The starting design is a 79-residue minibinder against an RNA pyrophosphohydrolase from Pseudomonas putida. All structures and binding outcomes here are computed predictions, with no experiment behind them.

Target: MIDPDGFRPNVGIILTNDAGQVLWARRINQDAWQFPQGGINPDETPEDALYRELNEEVGLERDDVEILACTRGWLRYRLPQRLVRTHSQPLCIGQKQKWFLLRLVSNEQRVRMDLTGKPEFDGWRWVSYWYPLGQVVTFKREVYRRALKELAPRLLTRD

Starting design: MKKKYSKETIRKVYRMLQRFKRAPDVDKDIIQFFMKLIEKNYGGNIKKVITFALDYFEDNSDDSEIVKPAIKILKSLLQ

Here is the predicted structure of the unmutated complex.
């Protein structure tokens, strides 16, 4: 799971609507908003993990979305020291992420965050594409900046 | 018909972004990214680039005296 450098592999989901807005989700029982994200299991490709996380956290199936783009390499962030479990083996010091840009091709009423037994989110809304960059927790901001920059051109070439 | 912008208007947007790249409350990497998009899309889909730039300034800037004129200009170009 955790790589030799101490990073846990992960996927991030940027789901867009026809207006070019992105799905922004509120963590359950917290006033903390983020893009959906989740770990990649040992036998999963990043795309396998994408569809599993999409279903588990957002309630959508493969046919509800179109993959527009994926970031080419890993984007890494380090955890704040207070969140690092220094006695764990192997030591996890952060996450490395591949980010997917998706277009919702089904009705937005199909977005459901309460379909699993352990929901990660309790609310969501459409926001402008760059809004998350100013709102996300500081230690994720550079990864969000790089992902949003890398993926944005794909929205400019698609109607 | 899609709105087309004159070369003079596109050049003014580019120069405005170049000036605001030095503002203390903006991310100059993001501004430089918008400038690169204009260079690659010269005469193309500039309206979408203006929309991206406007969204960035409205959502990620503190309404500084430097940024406010940029927002006003960008909004007028989308009308």
């Amino acid at each position: 799971m955790i790589d030799p450098d101490g990073f846990r592999p992960n996927v991030g989901i940027i789901l867009t609507n026809d207006a070019g807005q992105v799905l922004w989700a509120r963590r359950i029982n917290q006033d903390a908003w983020q893009f959906p994200q989740g770990g990649i299991n040992p036998d999963e490709t990043p795309e396998d993990a994408l569809y599993r996380e999409l279903n588990e956290e957002v309630g959508l199936e493969r046919d509800d979305v179109e993959i527009l783009a994926c970031t080419r390499g890993w984007l890494r962030y380090r955890l704040p020291q207070r969140l690092v479990r220094t006695h764990s083996q192997p030591l996890c010091i952060g996450q490395k992420q591949k980010w997917f840009l998706l277009r919702l091709v089904s009705n937005e009423q199909r977005v459901r965050m309460d379909l699993t037994g352990k929901p990660e989110f309790d609310g969501w809304r459409w926001v402008s594409y760059w809004y998350p960059l100013g709102q996300v927790v500081t230690f994720k901001r550079e990864v969000y900046r790089r992902a949003l920059k890398e993926l944005a051109p794909r929205l400019l070439t698609r109607d | 018909m899609k709105k087309k912008y004159s070369k003079e208007t596109i050049r003014k947007v580019y120069r405005m972004l170049q000036r605001f790249k030095r503002a203390p409350d903006v991310d100059k990497d993001i501004i430089q990214f918008f400038m690169k998009l204009i260079e690659k899309n010269y005469g193309g889909n500039i309206k979408k680039v203006i929309t991206f730039a406007l969204d960035y300034f409205e959502d990620n800037s503190d309404d500084s005296e430097i940024v406010k004129p940029a927002i006003k200009i960008l909004k007028s170009l989308l009308q």

The binder rests mainly on its second and third helices. From helix 2, I30, F33 and F34 gather around target W130, and L37 meets target L156. From helix 3, F52 lies against target Y129, A152, L155 and L156, Y56 touches W130, and K48, D59 and N60 supply hydrogen bonds. Binder D27, in a loop, forms a salt bridge with target R145.

Every edit is to the binder, and each variant is built on and compared with the best design so far, called the template.

## Variant 1

I30R+F52H is likely a far looser binder than the template. No reliable placement on the target emerges. In the template, I30 touches target W130, L133 and K149, while F52 fills a largely nonpolar patch. Both replacements plausibly bring too much polarity to these surfaces, and arginine could also repel K149.

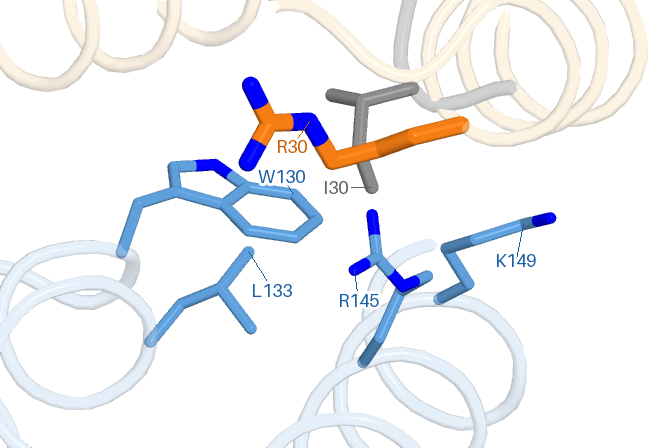
I30R, overlaid on the earlier pose beside target W130, L133, R145 and K149, with the old side chain gray, the new one orange and target residues blue. Dashes in these pictures mark polar contacts in a single prediction; some don't hold up in repeat predictions, and the text doesn't count them.

## Variant 2

As a result of N45Y+F52L+D59A, predicted affinity increases. All three edits lie in helix 3. N45 only grazes target L156, whereas tyrosine reaches across L156 and T157. L52 covers less than phenylalanine but keeps L156 and makes a backbone hydrogen bond to target W130. A59 gives up the hydrogen bond to target S128, which binder D55 picks up. The helix may be seating better as a whole. This variant becomes the template.

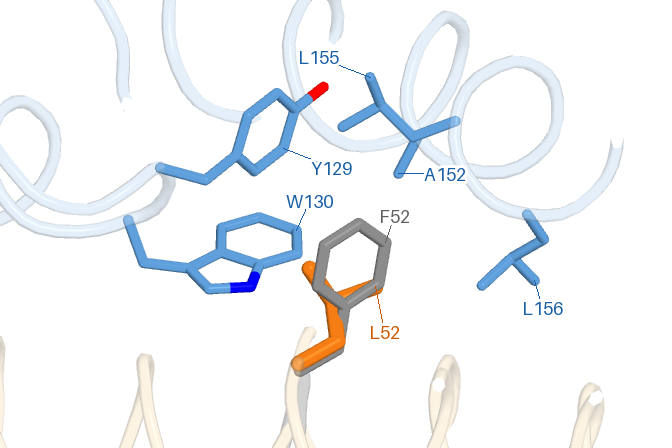
F52L with target Y129, W130, A152, L155 and L156.

## Variant 3

Between the template and D27Y+D29N+F33L+L52R, the template is predicted to bind far better. The variant finds no dependable binding mode. It removes the acids that pair with target R145 and K149, shrinks the side chain beside W130 and puts a charge where L52 meets L156. Lost charge pairing and a buried arginine are both plausible causes.

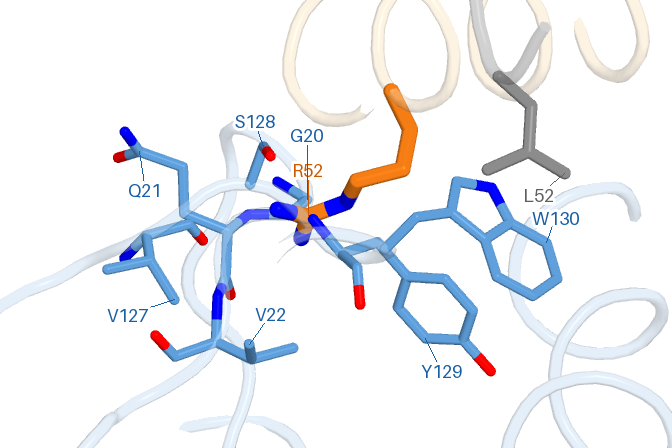
L52R, overlaid on the earlier pose near target V127, S128, Y129 and W130.

## Variant 4

Predicted affinity after D27E+D29A+Y45L+A59L stands far below the template's. The complex is too uncertain to read new contacts. E27 stays acidic, but A29 cannot keep the salt bridge to target K149. Leucine replaces both the ring lying on target L156 and T157 and the small alanine against Y131, so shape may matter alongside charge.

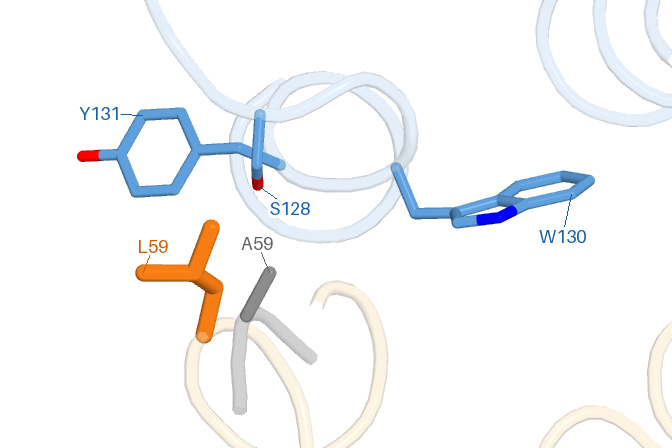
A59L, overlaid on the earlier pose beside target S128, W130 and Y131.

## Variant 5

With D27Q+L52F, the modelled binder holds the target less firmly. Q27 still touches target R145 but loses the salt bridge, which binder D29 takes over. F52 recovers its original nonpolar contacts, yet binder I30, F33 and V49 lose touch with target L133, W130 and L156, respectively. The larger ring may gain locally at its neighbours' expense, though the lost charge could equally be responsible.

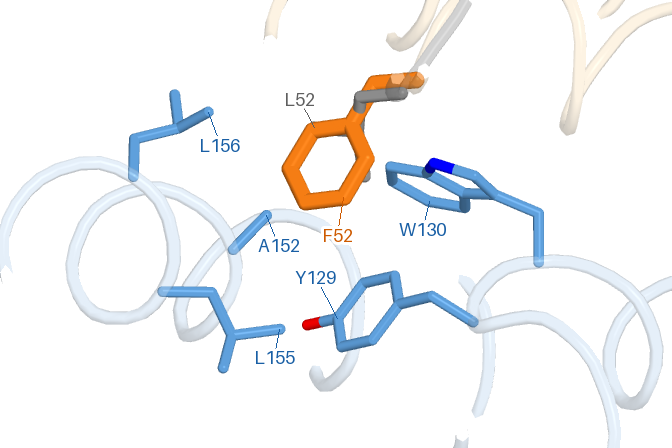
L52F with target Y129, W130, A152, L155 and L156.

## Variant 6

K7I+D55N+P69A+S76K is predicted to weaken the interface. Only position 55 has steady target contact. There, aspartate hydrogen-bonds to target S128 and the backbone of Y129 and W130, while asparagine merely rests against S128. Binder I30 also leaves target L133. These losses may contribute, but the edits in helices 1 and 4 could act through the fold.

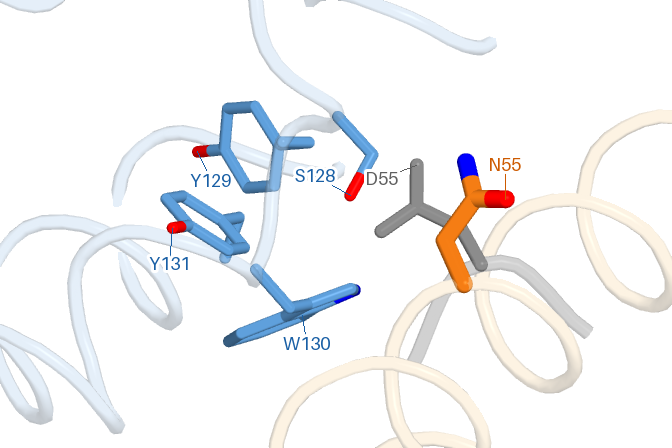
D55N with target S128, Y129, W130 and Y131.

## Variant 7

D27Q+D29W+F33M+L37N likely binds far more loosely than the template. It has no convincing docked position. The acids facing target R145 and K149 both disappear, flexible methionine replaces the ring beside W130, and polar asparagine replaces the leucine on L156. Helix 2 and the preceding loop probably lose charge complementarity and nonpolar packing together.

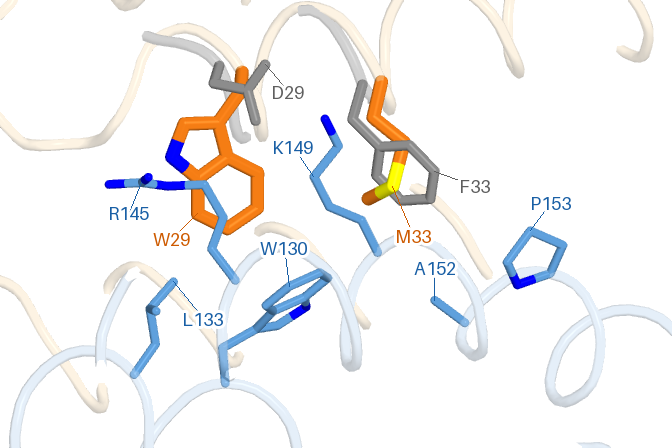
F33M and D29W, overlaid on the earlier pose near target W130, R145, K149 and P153.

## Variant 8

K48Q+Y56I sharply lowers predicted affinity. Where this variant would sit is unresolved. In the template, K48 lies along target L156 and hydrogen-bonds to its backbone, while Y56 rests on W130. Glutamine is shorter and uncharged, and branched isoleucine lacks a flat aromatic face, so either could loosen helix 3.

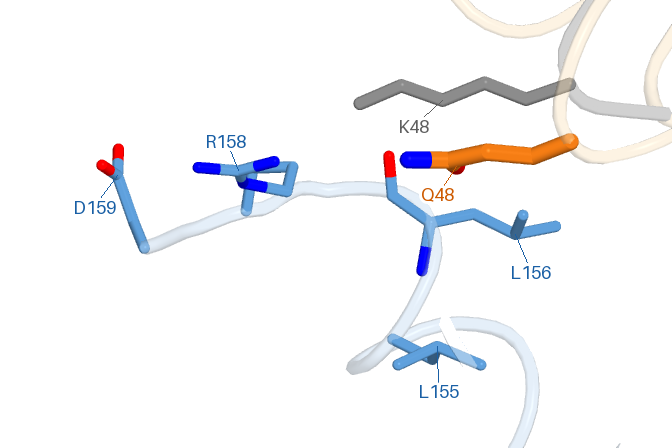
K48Q with target L155, L156, R158 and D159.

## Variant 9

Of the template and D29E+F33L, the better predicted binder is the variant. D29 bridges to target K149, while the longer glutamate pairs with both R145 and K149. L33 keeps target K149 and P153 but releases W130 and A152. Elsewhere, binder L37 gains P153 and A59 gains W130, while I30 and N60 shed contacts. Better charge pairing may outweigh those losses. F33L also appears in variant 3, so its outcome evidently depends on the accompanying edits. Both edits enter the template.

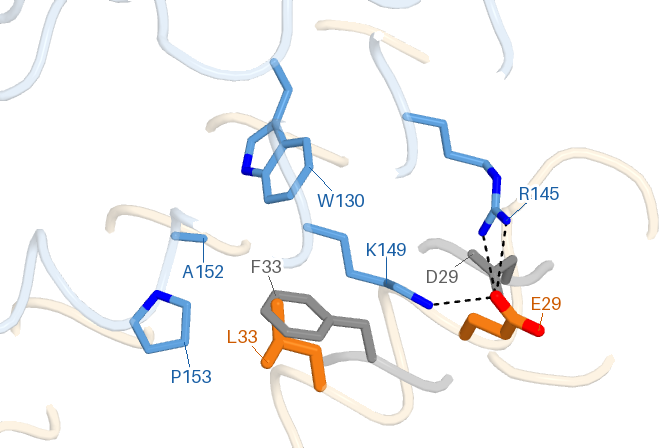
F33L and D29E with target W130, R145, K149, A152 and P153.

## Variant 10

Modelled affinity after E29M+I30Q+L33I+K48N falls far below that of the template. No trustworthy complex forms. Methionine cannot maintain the salt bridges to target R145 and K149, nor asparagine the one K48 now makes with target D159. Q30 adds polarity against W130, and I33 changes the branching beside P153. Losing charge pairs at both ends of the site is a likely contributor.

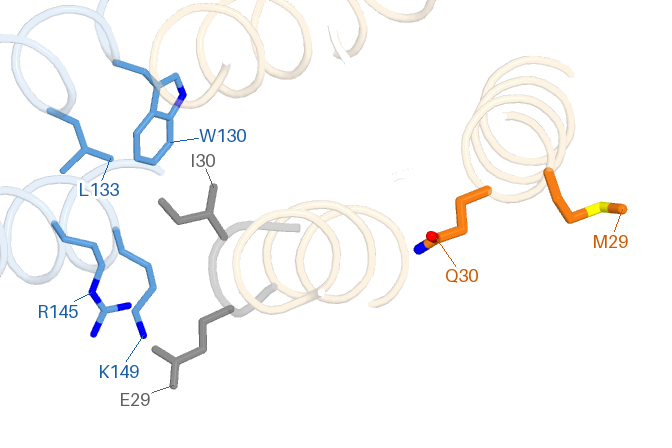
I30Q and E29M, overlaid on the earlier pose beside target W130, L133, R145 and K149.

## Variant 11

With A23V+D55E+N60M+I66E, the binder is expected to grip the target more firmly. N60 has no steady contact in the template, whereas methionine reaches target L133, a suitable nonpolar partner. E55 drops the hydrogen bonds of aspartate and only rests against target S128, so their loss alone is an unconvincing explanation for variant 6. Positions 23 and 66 stay off the interface. M60 offers the most visible explanation, but is not tested alone. All four edits carry forward.

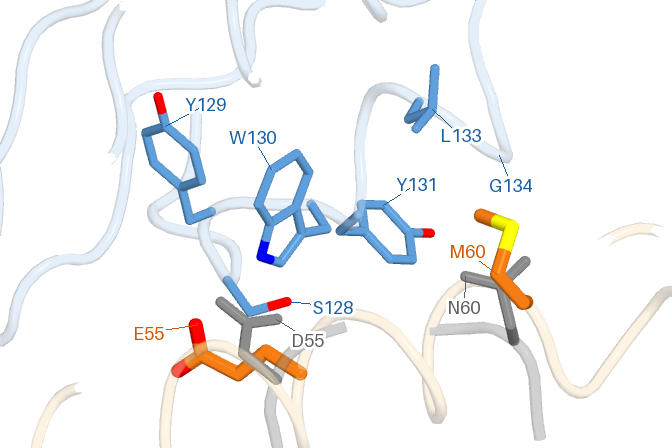
D55E and N60M with target S128, Y129, W130 and L133.

## Variant 12

The prediction for D27E+F34L+E55T+A59P is a much weaker interface. E27 retains the salt bridge to target R145, and T55 still touches S128. However, L34 loses the contact its ring made with target W130, and P59 also leaves W130, only brushing S128. Proline may additionally distort helix 3. Poorer enclosure of the tryptophan is a reasonable reading.

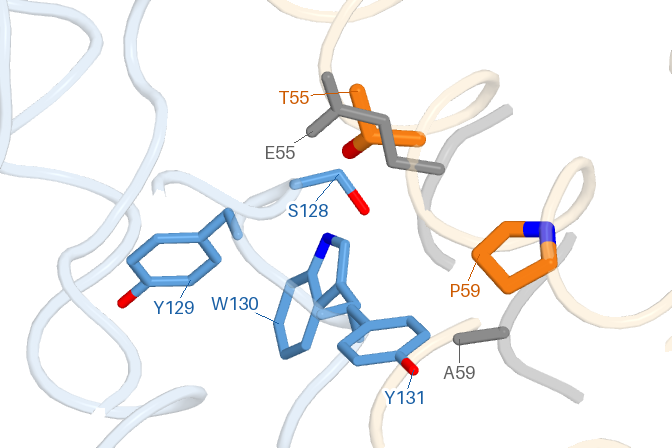
E55T and A59P with target S128, Y129, W130 and Y131.

## Variant 13

D27Q+L33F is likely far looser than the template. Its position on the target cannot be established. Glutamine removes the charge facing target R145, and phenylalanine adds bulk against K149 and P153. Earlier templates accommodate F33, which casts suspicion on D27Q, although the ring may fit less well among its present neighbours.

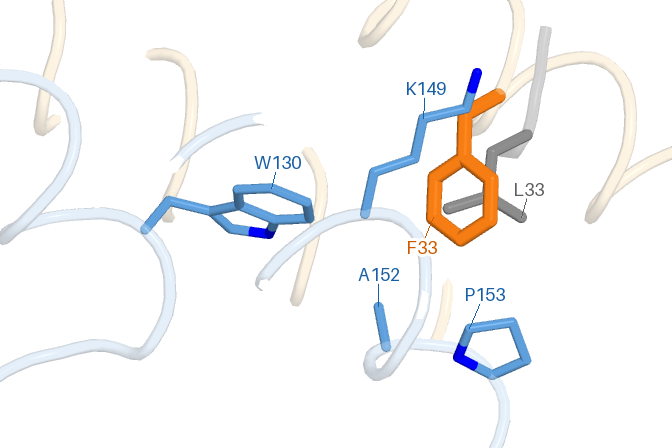
L33F with target W130, K149, A152 and P153.

## Variant 14

Following Y45L+K48D+E55H+Y56L, computed affinity drops steeply. The contacts change rather little: positions 45 and 48 remain by target L156, 55 by S128 and 56 by W130. D48, however, replaces the salt bridge to target D159 with a potentially repulsive charge, and binder L37 loses target P153. Leucine may also cover W130 less well than an aromatic ring.

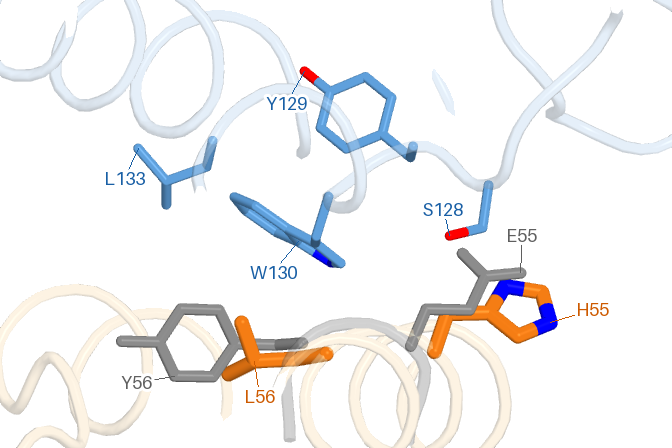
E55H and Y56L with target S128, Y129, W130 and L133.

## Variant 15

Between the template and D25G+N41Y+K48R+T51K, the prediction favors the variant. Two previously unengaged positions join the interface: Y41, in a loop, lies on target L156 and T157, and K51 hydrogen-bonds to the backbone of target A19. R48 keeps the salt bridge to target D159 and adds a hydrogen bond to the L156 backbone, despite the like charge of nearby R158. G25 stays clear of the target. The broader footprint probably helps, and this becomes the template.

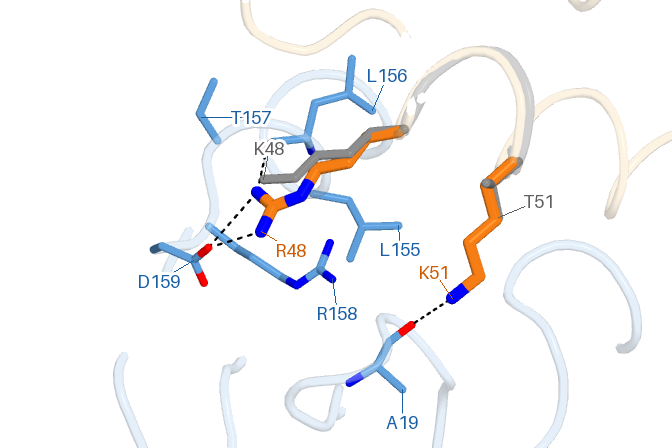
K48R and T51K with target A19, L156, R158 and D159.

## Variant 16

Predicted affinity after G44K+Y56F stands about level with the template's. Loop position 44 has no steady target contact either way. F56 rests on target W130 as tyrosine does, suggesting that the hydroxyl is dispensable. The template is kept.

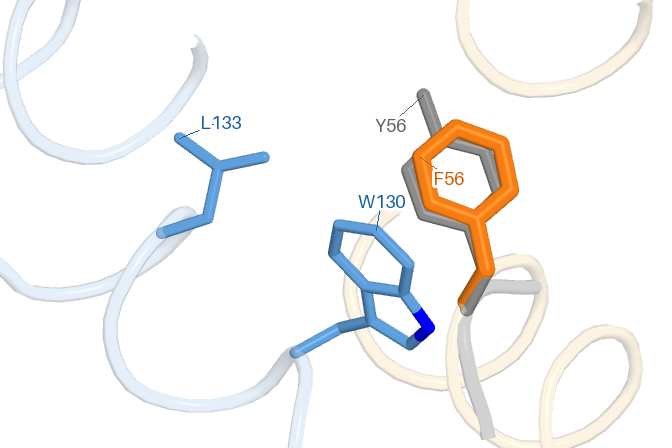
Y56F with target W130 and L133.

## The resulting design

The best design is variant 15, which accumulates the edits of variants 2, 9, 11 and 15. It has a confidently modelled interface and is predicted to bind far better than the start.

Final design: MKKKYSKETIRKVYRMLQRFKRVPGVDKEIIQLFMKLIEKYYGGYIKRVIKLALEYFEAMSDDSEEVKPAIKILKSLLQ

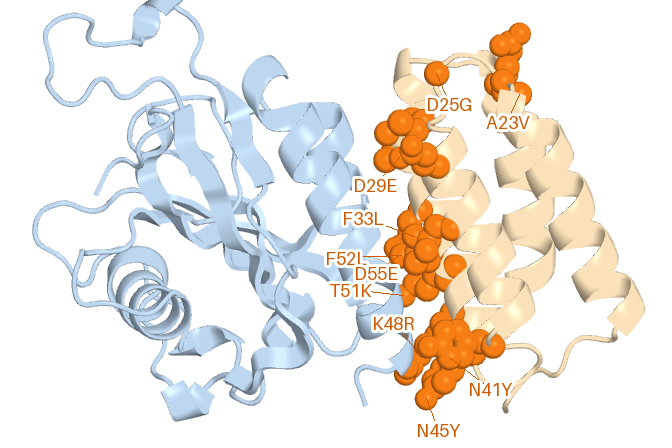
The final complex, with the target pale blue, the binder pale orange and side chains that differ from the start as orange spheres.

## What this target wants

The predictions favor nonpolar cover over two parts of the target. Around target W130, the binder uses I30, F34, L52, an aromatic ring at 56 and a small A59. Along target P153, L156 and T157, it uses L33, L37, V49 and tyrosines at 41 and 45. Leucine at 33 and 52 accompanies predicted gains over phenylalanine, so bigger is not automatically better.

At the edges, the predictions favor complementary charges: binder D27 and E29 opposite target R145 and K149, and lysine or arginine at 48 opposite target D159. K51 adds a backbone hydrogen bond, while the hydrogen bonds from position 55 appear expendable. M60 arrives with a predicted gain, but its contact is not evident in the final complex.

The changes to avoid, by these predictions, are neutralizing 27 or 29, removing the positive charge at 48, placing polar side chains at 30, 37 or 52, replacing the rings at 34 or 56 with aliphatic groups, and putting proline at 59. Every variant combines edits, so these preferences are inferred from combinations and none is established for a single residue.